Researcher: The target is the divalent-cation tolerance protein CutA: MLPAFQPTMACVTVPDLETGRRLAAVILQNRLAACVNIIPGLESHYWWEGKIDSAQELLLLIKTSATRLGELERCVKSNHPYQTPEFITFEIDSGSKEYLGWIAENVASTPLT

The starting binder is a nanobody, numbered sequentially along its chain: EVQLVESGGGLVKPGGSLRLSCAASGFTVSSYLMAWFRQAPGKEREFVSKIYKWGSTKYADSVKGRFTISRDNAKNSLYLQMNSLRAEDTAVYYCARIDMYKPRKKVIWGQGTLVTVSS

Predicted structure:
Amino acid sequence: MLPAFQPTMACVTVPDLETGRRLAAVILQNRLAACVNIIPGLESHYWWEGKIDSAQELLLLIKTSATRLGELERCVKSNHPYQTPEFITFEIDSGSKEYLGWIAENVASTPLT
Amino acid sequence: EVQLVESGGGLVKPGGSLRLSCAASGFTVSSYLMAWFRQAPGKEREFVSKIYKWGSTKYADSVKGRFTISRDNAKNSLYLQMNSLRAEDTAVYYCARIDMYKPRKKVIWGQGTLVTVSS
């Protein structure tokens, strides 16, 4: 009986494409995610020092597992230009067995070979 | 309490070298974006160099190839090695910690150290 796998999506915002590409590479090279989508065209509206401010950003959608979230968060914090980067997560309630299995195979902390 | 204390400024001849130091307390330098800025008399403070948390560095065009930023995590210190100094490098040099938040930033400044390049 294999242990239950909890597929999880993490969301991280970045200020520019260069940052998004660098983070995606570091995350994937450390097997902390199976996939990182970089979505341009994000317009952020947020509170800053008592006023509403805005900025153009990009969104990273990171497909991973719950067991990797601790190390993923540390990786993002260490490699992000923001002092307090956005890092929020959502459990993946369901998906195709084949796709979720592929995520599981690619985020293992130890290579299966 | 967060503090940044610069040292190593002084008078140097054109073509000479100086090494600036910035001793940090109240935080770990490798956990922050650290930078050097300078301000010449009558001018606005300008960027010189920065070092990211992950170790990458960037330089103003006017100092590339002559200045080197570095840090020593054991001594919790930031450095600026300045070579081939020119009269235009005369300025008060400031160590800075840059806290970036949702592309806005807050900057913590040191008190500055004067560098004078003169014959």

Where does it sit?

Modeller: CDR3 lies across CutA strands bearing aromatic Tyr46 and Trp48 and acidic Asp53 and Glu57. CDR2 meets a helix end and the following loop, around target Lys77 to Tyr82. All structures and outcomes here are predictions, with no binding measurements behind them.

Researcher: Were the binder to carry Met100→His and Lys106→Met in CDR3, how would it fare?

Modeller: Likely worse than the start, with no reliable pose predicted. Met100 rests against target Pro81 and Tyr82, while Lys106 lies on target Trp48 and pairs with Glu49. Either replacement could be responsible.

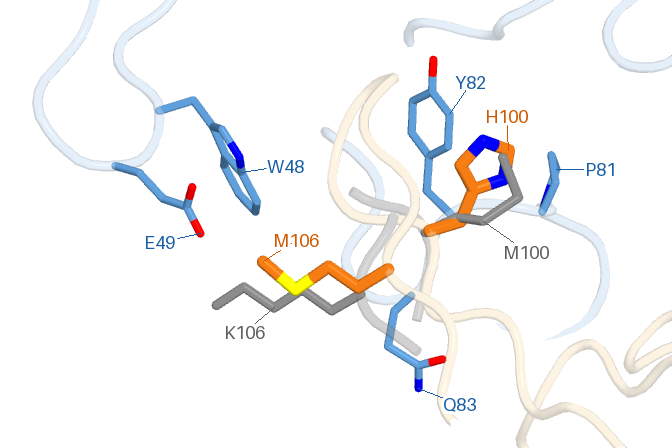
Met100→His and Lys106→Met near target Trp48, Glu49 and Tyr82, with old side chains gray, new ones orange and target residues blue. Each close-up shows one of several predicted models, with close polar atoms joined by dashes; the text counts only contacts that most of the models share.

Researcher: If CDR2 acquires Trp54→Thr, which way does binding move?

Modeller: Downward, the prediction says. Trp54 spreads over target Arg22, Asn79, His80 and Pro81. Threonine probably covers too little of that patch, and the binder's placement becomes uncertain.

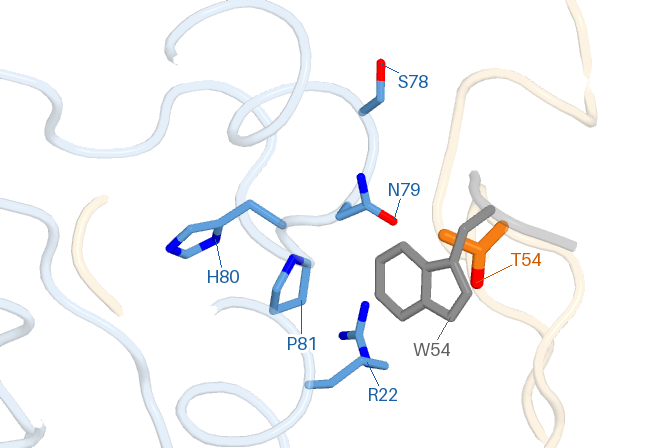
Trp54→Thr beside target Arg22, His80 and Pro81.

Researcher: Does Lys102→Val in CDR3 improve recognition?

Modeller: No, predicted recognition worsens. Lys102 runs along target Tyr46 and forms salt bridges with Glu57 and Glu86. Valine has neither the reach nor the charge for that, and no convincing pose emerges.

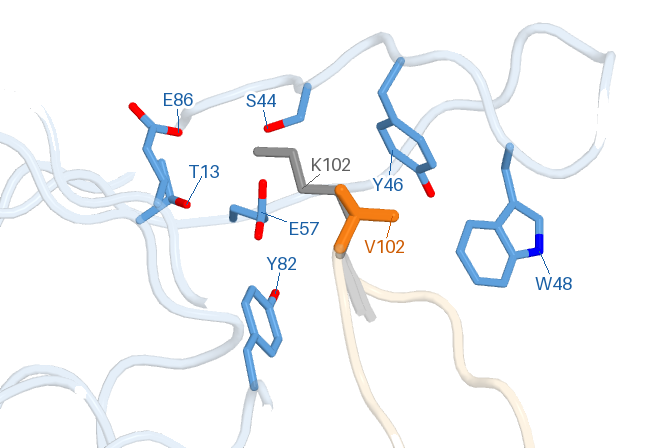
Lys102→Val among target Tyr46, Glu57 and Glu86.

Researcher: Would Met100→Gly mature affinity?

Modeller: No, it erodes predicted affinity and leaves the pose unresolved. Met100 shares a backbone hydrogen bond with target Gln83. Glycine could make that too, so lost side-chain packing or a floppier loop is the likelier cause.

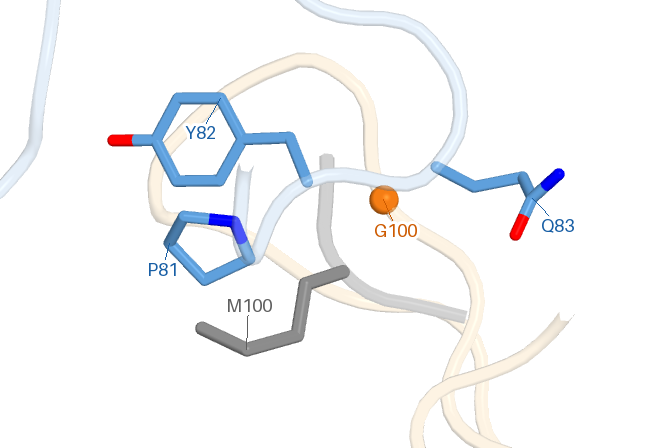
Met100→Gly beside target Pro81, Tyr82 and Gln83.

Researcher: Weaker or stronger with Trp54→Asp?

Modeller: Weaker, as modelled. Aspartate might in principle pair with target Arg22, but no dependable pose supports that. Charge seems a poor substitute for the broad ring.

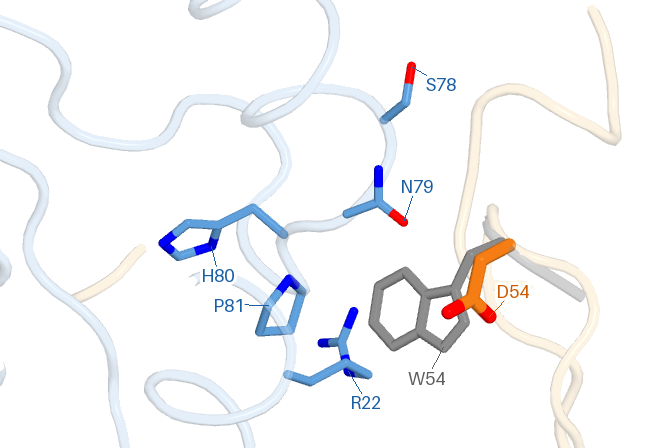
Trp54→Asp, laid onto the earlier design's pose, near target Arg22 and Asn79.

Researcher: How would a design with Trp54→Gln fare?

Modeller: Likely worse, with no clear predicted placement. Glutamine is longer and can hydrogen-bond, but lacks the aromatic face that meets target His80 and Pro81.

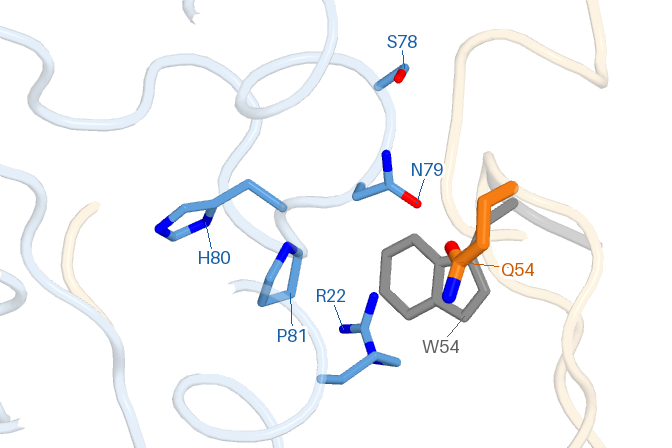
Trp54→Gln near target Asn79, His80 and Pro81.

Researcher: Where does binding go with Lys102→Ile?

Modeller: It is expected to fall, and the pose is uncertain. Isoleucine offers more hydrocarbon than valine, yet still cannot pair with target Glu57 and Glu86.

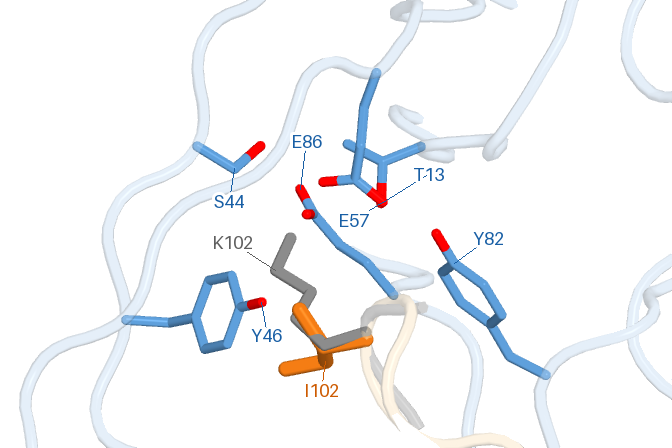
Lys102→Ile near target Tyr46, Glu57 and Glu86.

Researcher: Do Trp54→Ser and Lys106→His together improve recognition?

Modeller: No, computed recognition worsens, without a trustworthy pose. Serine gives up the ring against target Pro81, and mostly neutral histidine is a poor partner for target Glu49. Their effects cannot be separated.

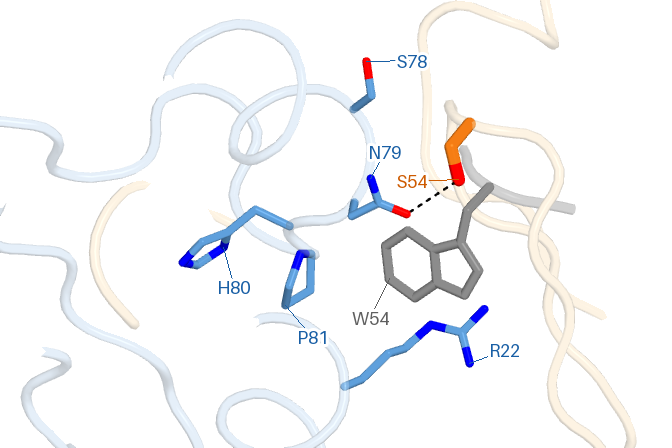
Trp54→Ser beside target Arg22, His80 and Pro81.

Researcher: Is Lys102→Ser an affinity-maturing change?

Modeller: No, predicted affinity drops and the placement is again unclear. A small polar residue fails as the hydrophobic ones do, suggesting that target Glu57 and Glu86 call for a long, positive side chain.

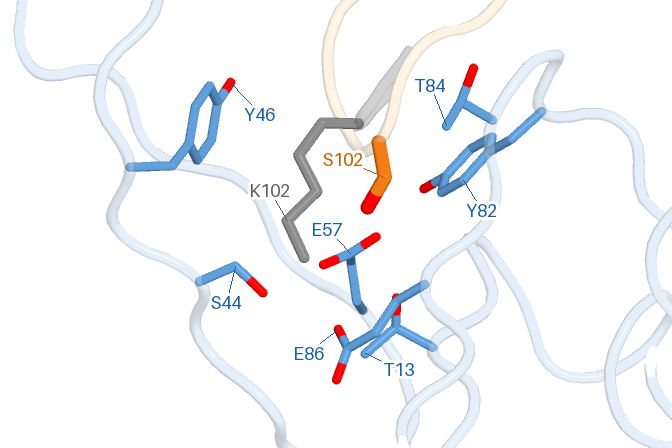
Lys102→Ser among target Glu57, Tyr82 and Glu86.

Researcher: Weaker or stronger with Lys102→Arg?

Modeller: Stronger in the prediction, making this the best design so far. Arginine keeps the salt bridges to target Glu57 and Glu86, adds a hydrogen bond to Ser44 and leans on Tyr82 as well as Tyr46. Its flat, charged tip plausibly suits a pocket both acidic and aromatic.

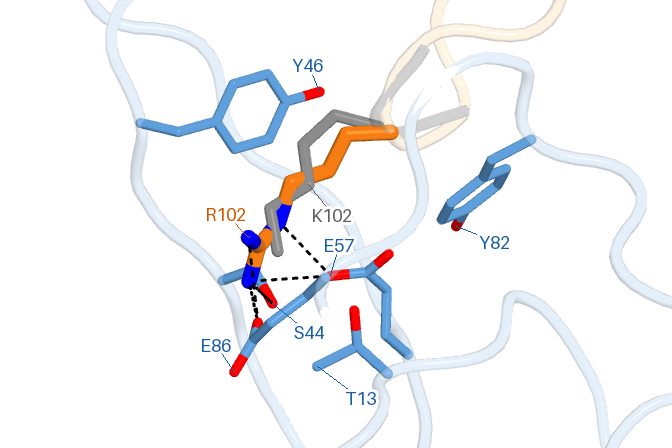
Lys102→Arg among target Ser44, Glu57, Tyr82 and Glu86.

Researcher: With Arg102 kept, how would Arg104→Gly in CDR3 fare?

Modeller: Likely worse, with no settled pose predicted. Arg104 lies against target Trp48 and forms a salt bridge with Asp53. Glycine supplies neither contact and may loosen the loop.

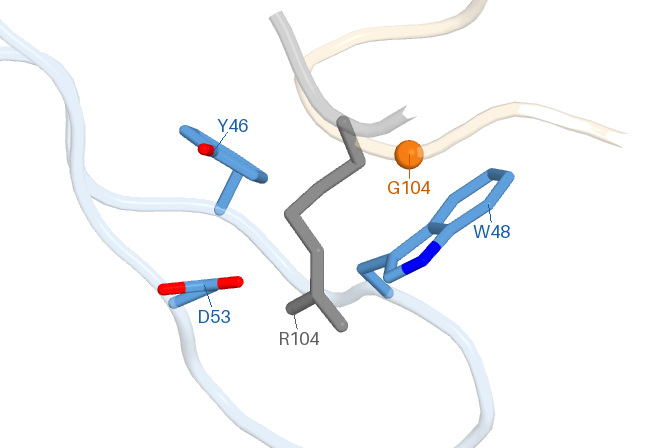
Arg104→Gly near target Trp48 and Asp53.

Researcher: If CDR3 acquires Asp99→Ser and Lys106→Arg, which way does binding move?

Modeller: Probably nowhere; the prediction stays flat and neither is kept. Binder position 99 only grazes target Gln83 either way, and Arg106 reproduces lysine's contacts with target Trp48 and Glu49.

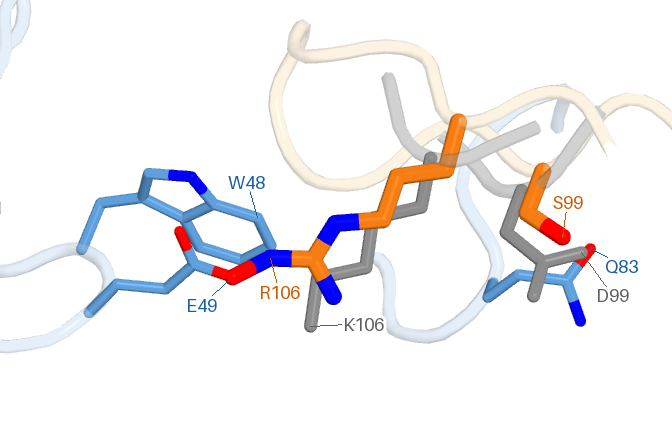
Asp99→Ser and Lys106→Arg with target Trp48, Glu49 and Gln83.

Researcher: Does Pro103→Asn in CDR3 improve recognition?

Modeller: Yes, predicted recognition improves greatly, and the change is carried forward. Asparagine retains proline's contact with target Ala55 and hydrogen-bonds to the backbone of Ser54, while binder Arg102 also reaches Ala55. An amide that engages the target strand, as proline's ring cannot, may explain the gain.

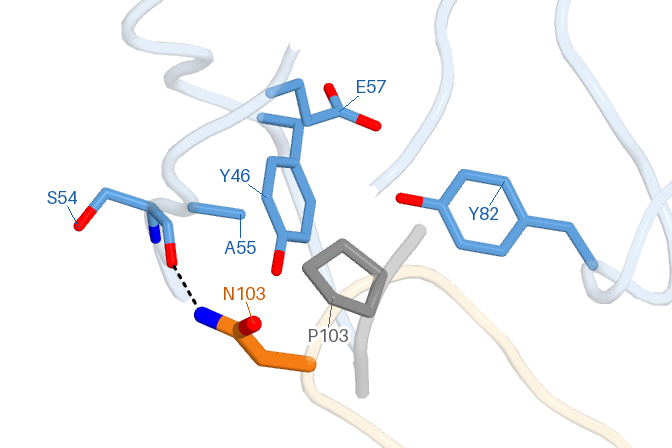
Pro103→Asn beside target Ser54 and Ala55.

Researcher: Would Asp99→Gly with Met100→Ile mature affinity?

Modeller: Yes, modelled affinity rises, and both join the best design so far. Ile100 preserves the packing against target Tyr82 and the backbone bond to Gln83. Gly99 only brushes Gln83, where Asp99 had come to rest, and the backbone of binder Ser31 now bonds to that glutamine. Binder Arg102 loses its contact with target Ala55. The loops may fit better around Gln83, but neither change can take sole credit.

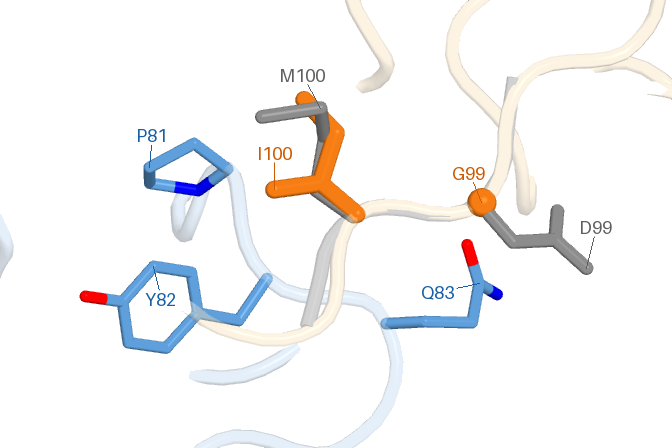
Asp99→Gly and Met100→Ile near target Tyr82 and Gln83.

Researcher: Weaker or stronger with Lys53→Tyr in CDR2 and Gly99→Asn?

Modeller: Far weaker, as predicted, with no credible pose. Lys53 hydrogen-bonds to the backbone of target Lys77, His80 and Tyr82. An amine suits the carbonyls at a helix end, and tyrosine probably cannot replace it, though Asn99 may also contribute.

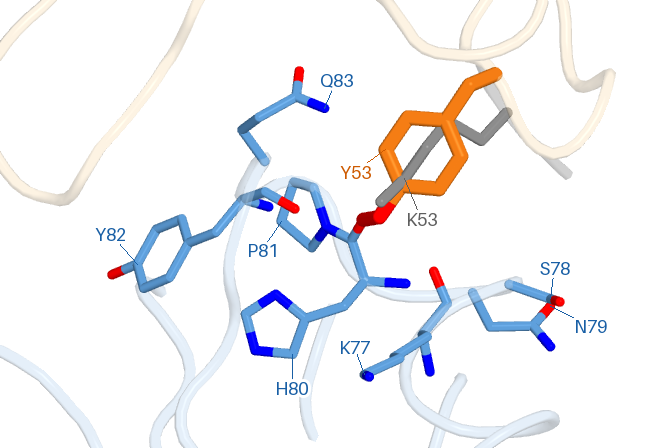
Lys53→Tyr beside target Lys77, His80 and Tyr82.

Researcher: How would the binder fare with Tyr52→Asn in CDR2?

Modeller: The prediction is worse than for the best design so far. Neither residue holds a steady target contact, so the effect looks indirect. Binder Lys53 loses its bond to target Tyr82, and binder Lys106 its bridge to Glu49, although Trp54 gains a bond to the backbone of target Ser78. Tyr52 may brace the binding loops.

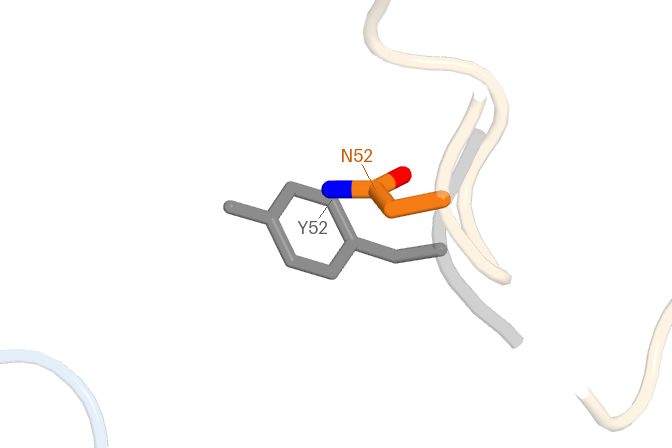
Tyr52→Asn, with no target residue near enough to draw.

Researcher: If the best design so far now acquires Trp54→Gln, where does binding go?

Modeller: Downward again in the prediction. This time there is a pose, in which glutamine merely skims target Arg22, Ser78 and Asn79, supporting the need for a broad ring. Binder Asn103 also trades packing on target Ala55 for a hydrogen bond to Tyr46.

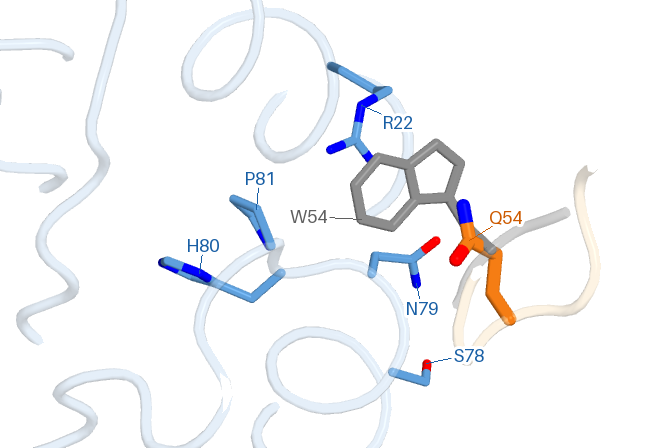
Trp54→Gln near target Arg22, Ser78 and Asn79.

Researcher: Does Ile98→Val in CDR3 improve recognition?

Modeller: No, computed recognition is about the same, so Ile98 stays. Both residues make only glancing contact with target Gln83, so trimming a carbon probably matters little.

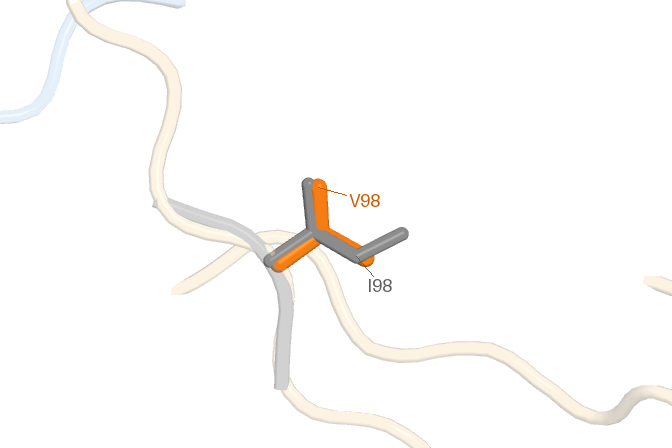
Ile98→Val, with no target residue near enough to draw.

Researcher: Which design is best overall?

Modeller: The one combining Asp99→Gly, Met100→Ile, Lys102→Arg and Pro103→Asn: EVQLVESGGGLVKPGGSLRLSCAASGFTVSSYLMAWFRQAPGKEREFVSKIYKWGSTKYADSVKGRFTISRDNAKNSLYLQMNSLRAEDTAVYYCARIGIYRNRKKVIWGQGTLVTVSS

It is predicted to bind far better than the start, with moderate confidence in its interface.

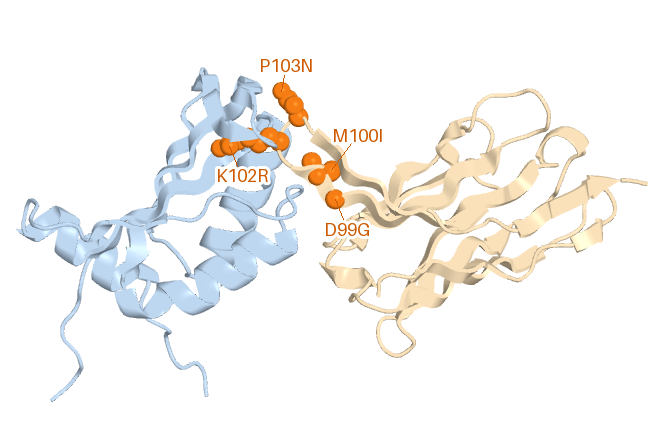
The final complex, with the target pale blue, the binder pale orange and side chains that differ from the start as orange spheres.

Researcher: What does CutA want from a binder?

Modeller: The predictions favor long, positive CDR3 side chains that lie against aromatic rings and end at acids. Binder Arg102 meets target Tyr46, Tyr82, Glu57 and Glu86, while Arg104 and a lysine or arginine at 106 rest on target Trp48 and pair with Asp53 and Glu49, respectively.

They also favor hydrogen bonds to the target's backbone, from binder Asn103, Lys53 and the main chain at 100. Position 100 suits a hydrophobic side chain, best seen as isoleucine alongside Gly99. In CDR2, they favor Trp54 for its broad face and Tyr52 as its loop's probable support.

They argue against smaller polar residues at binder position 54, uncharged ones at 102, and glycine at 100 or 104.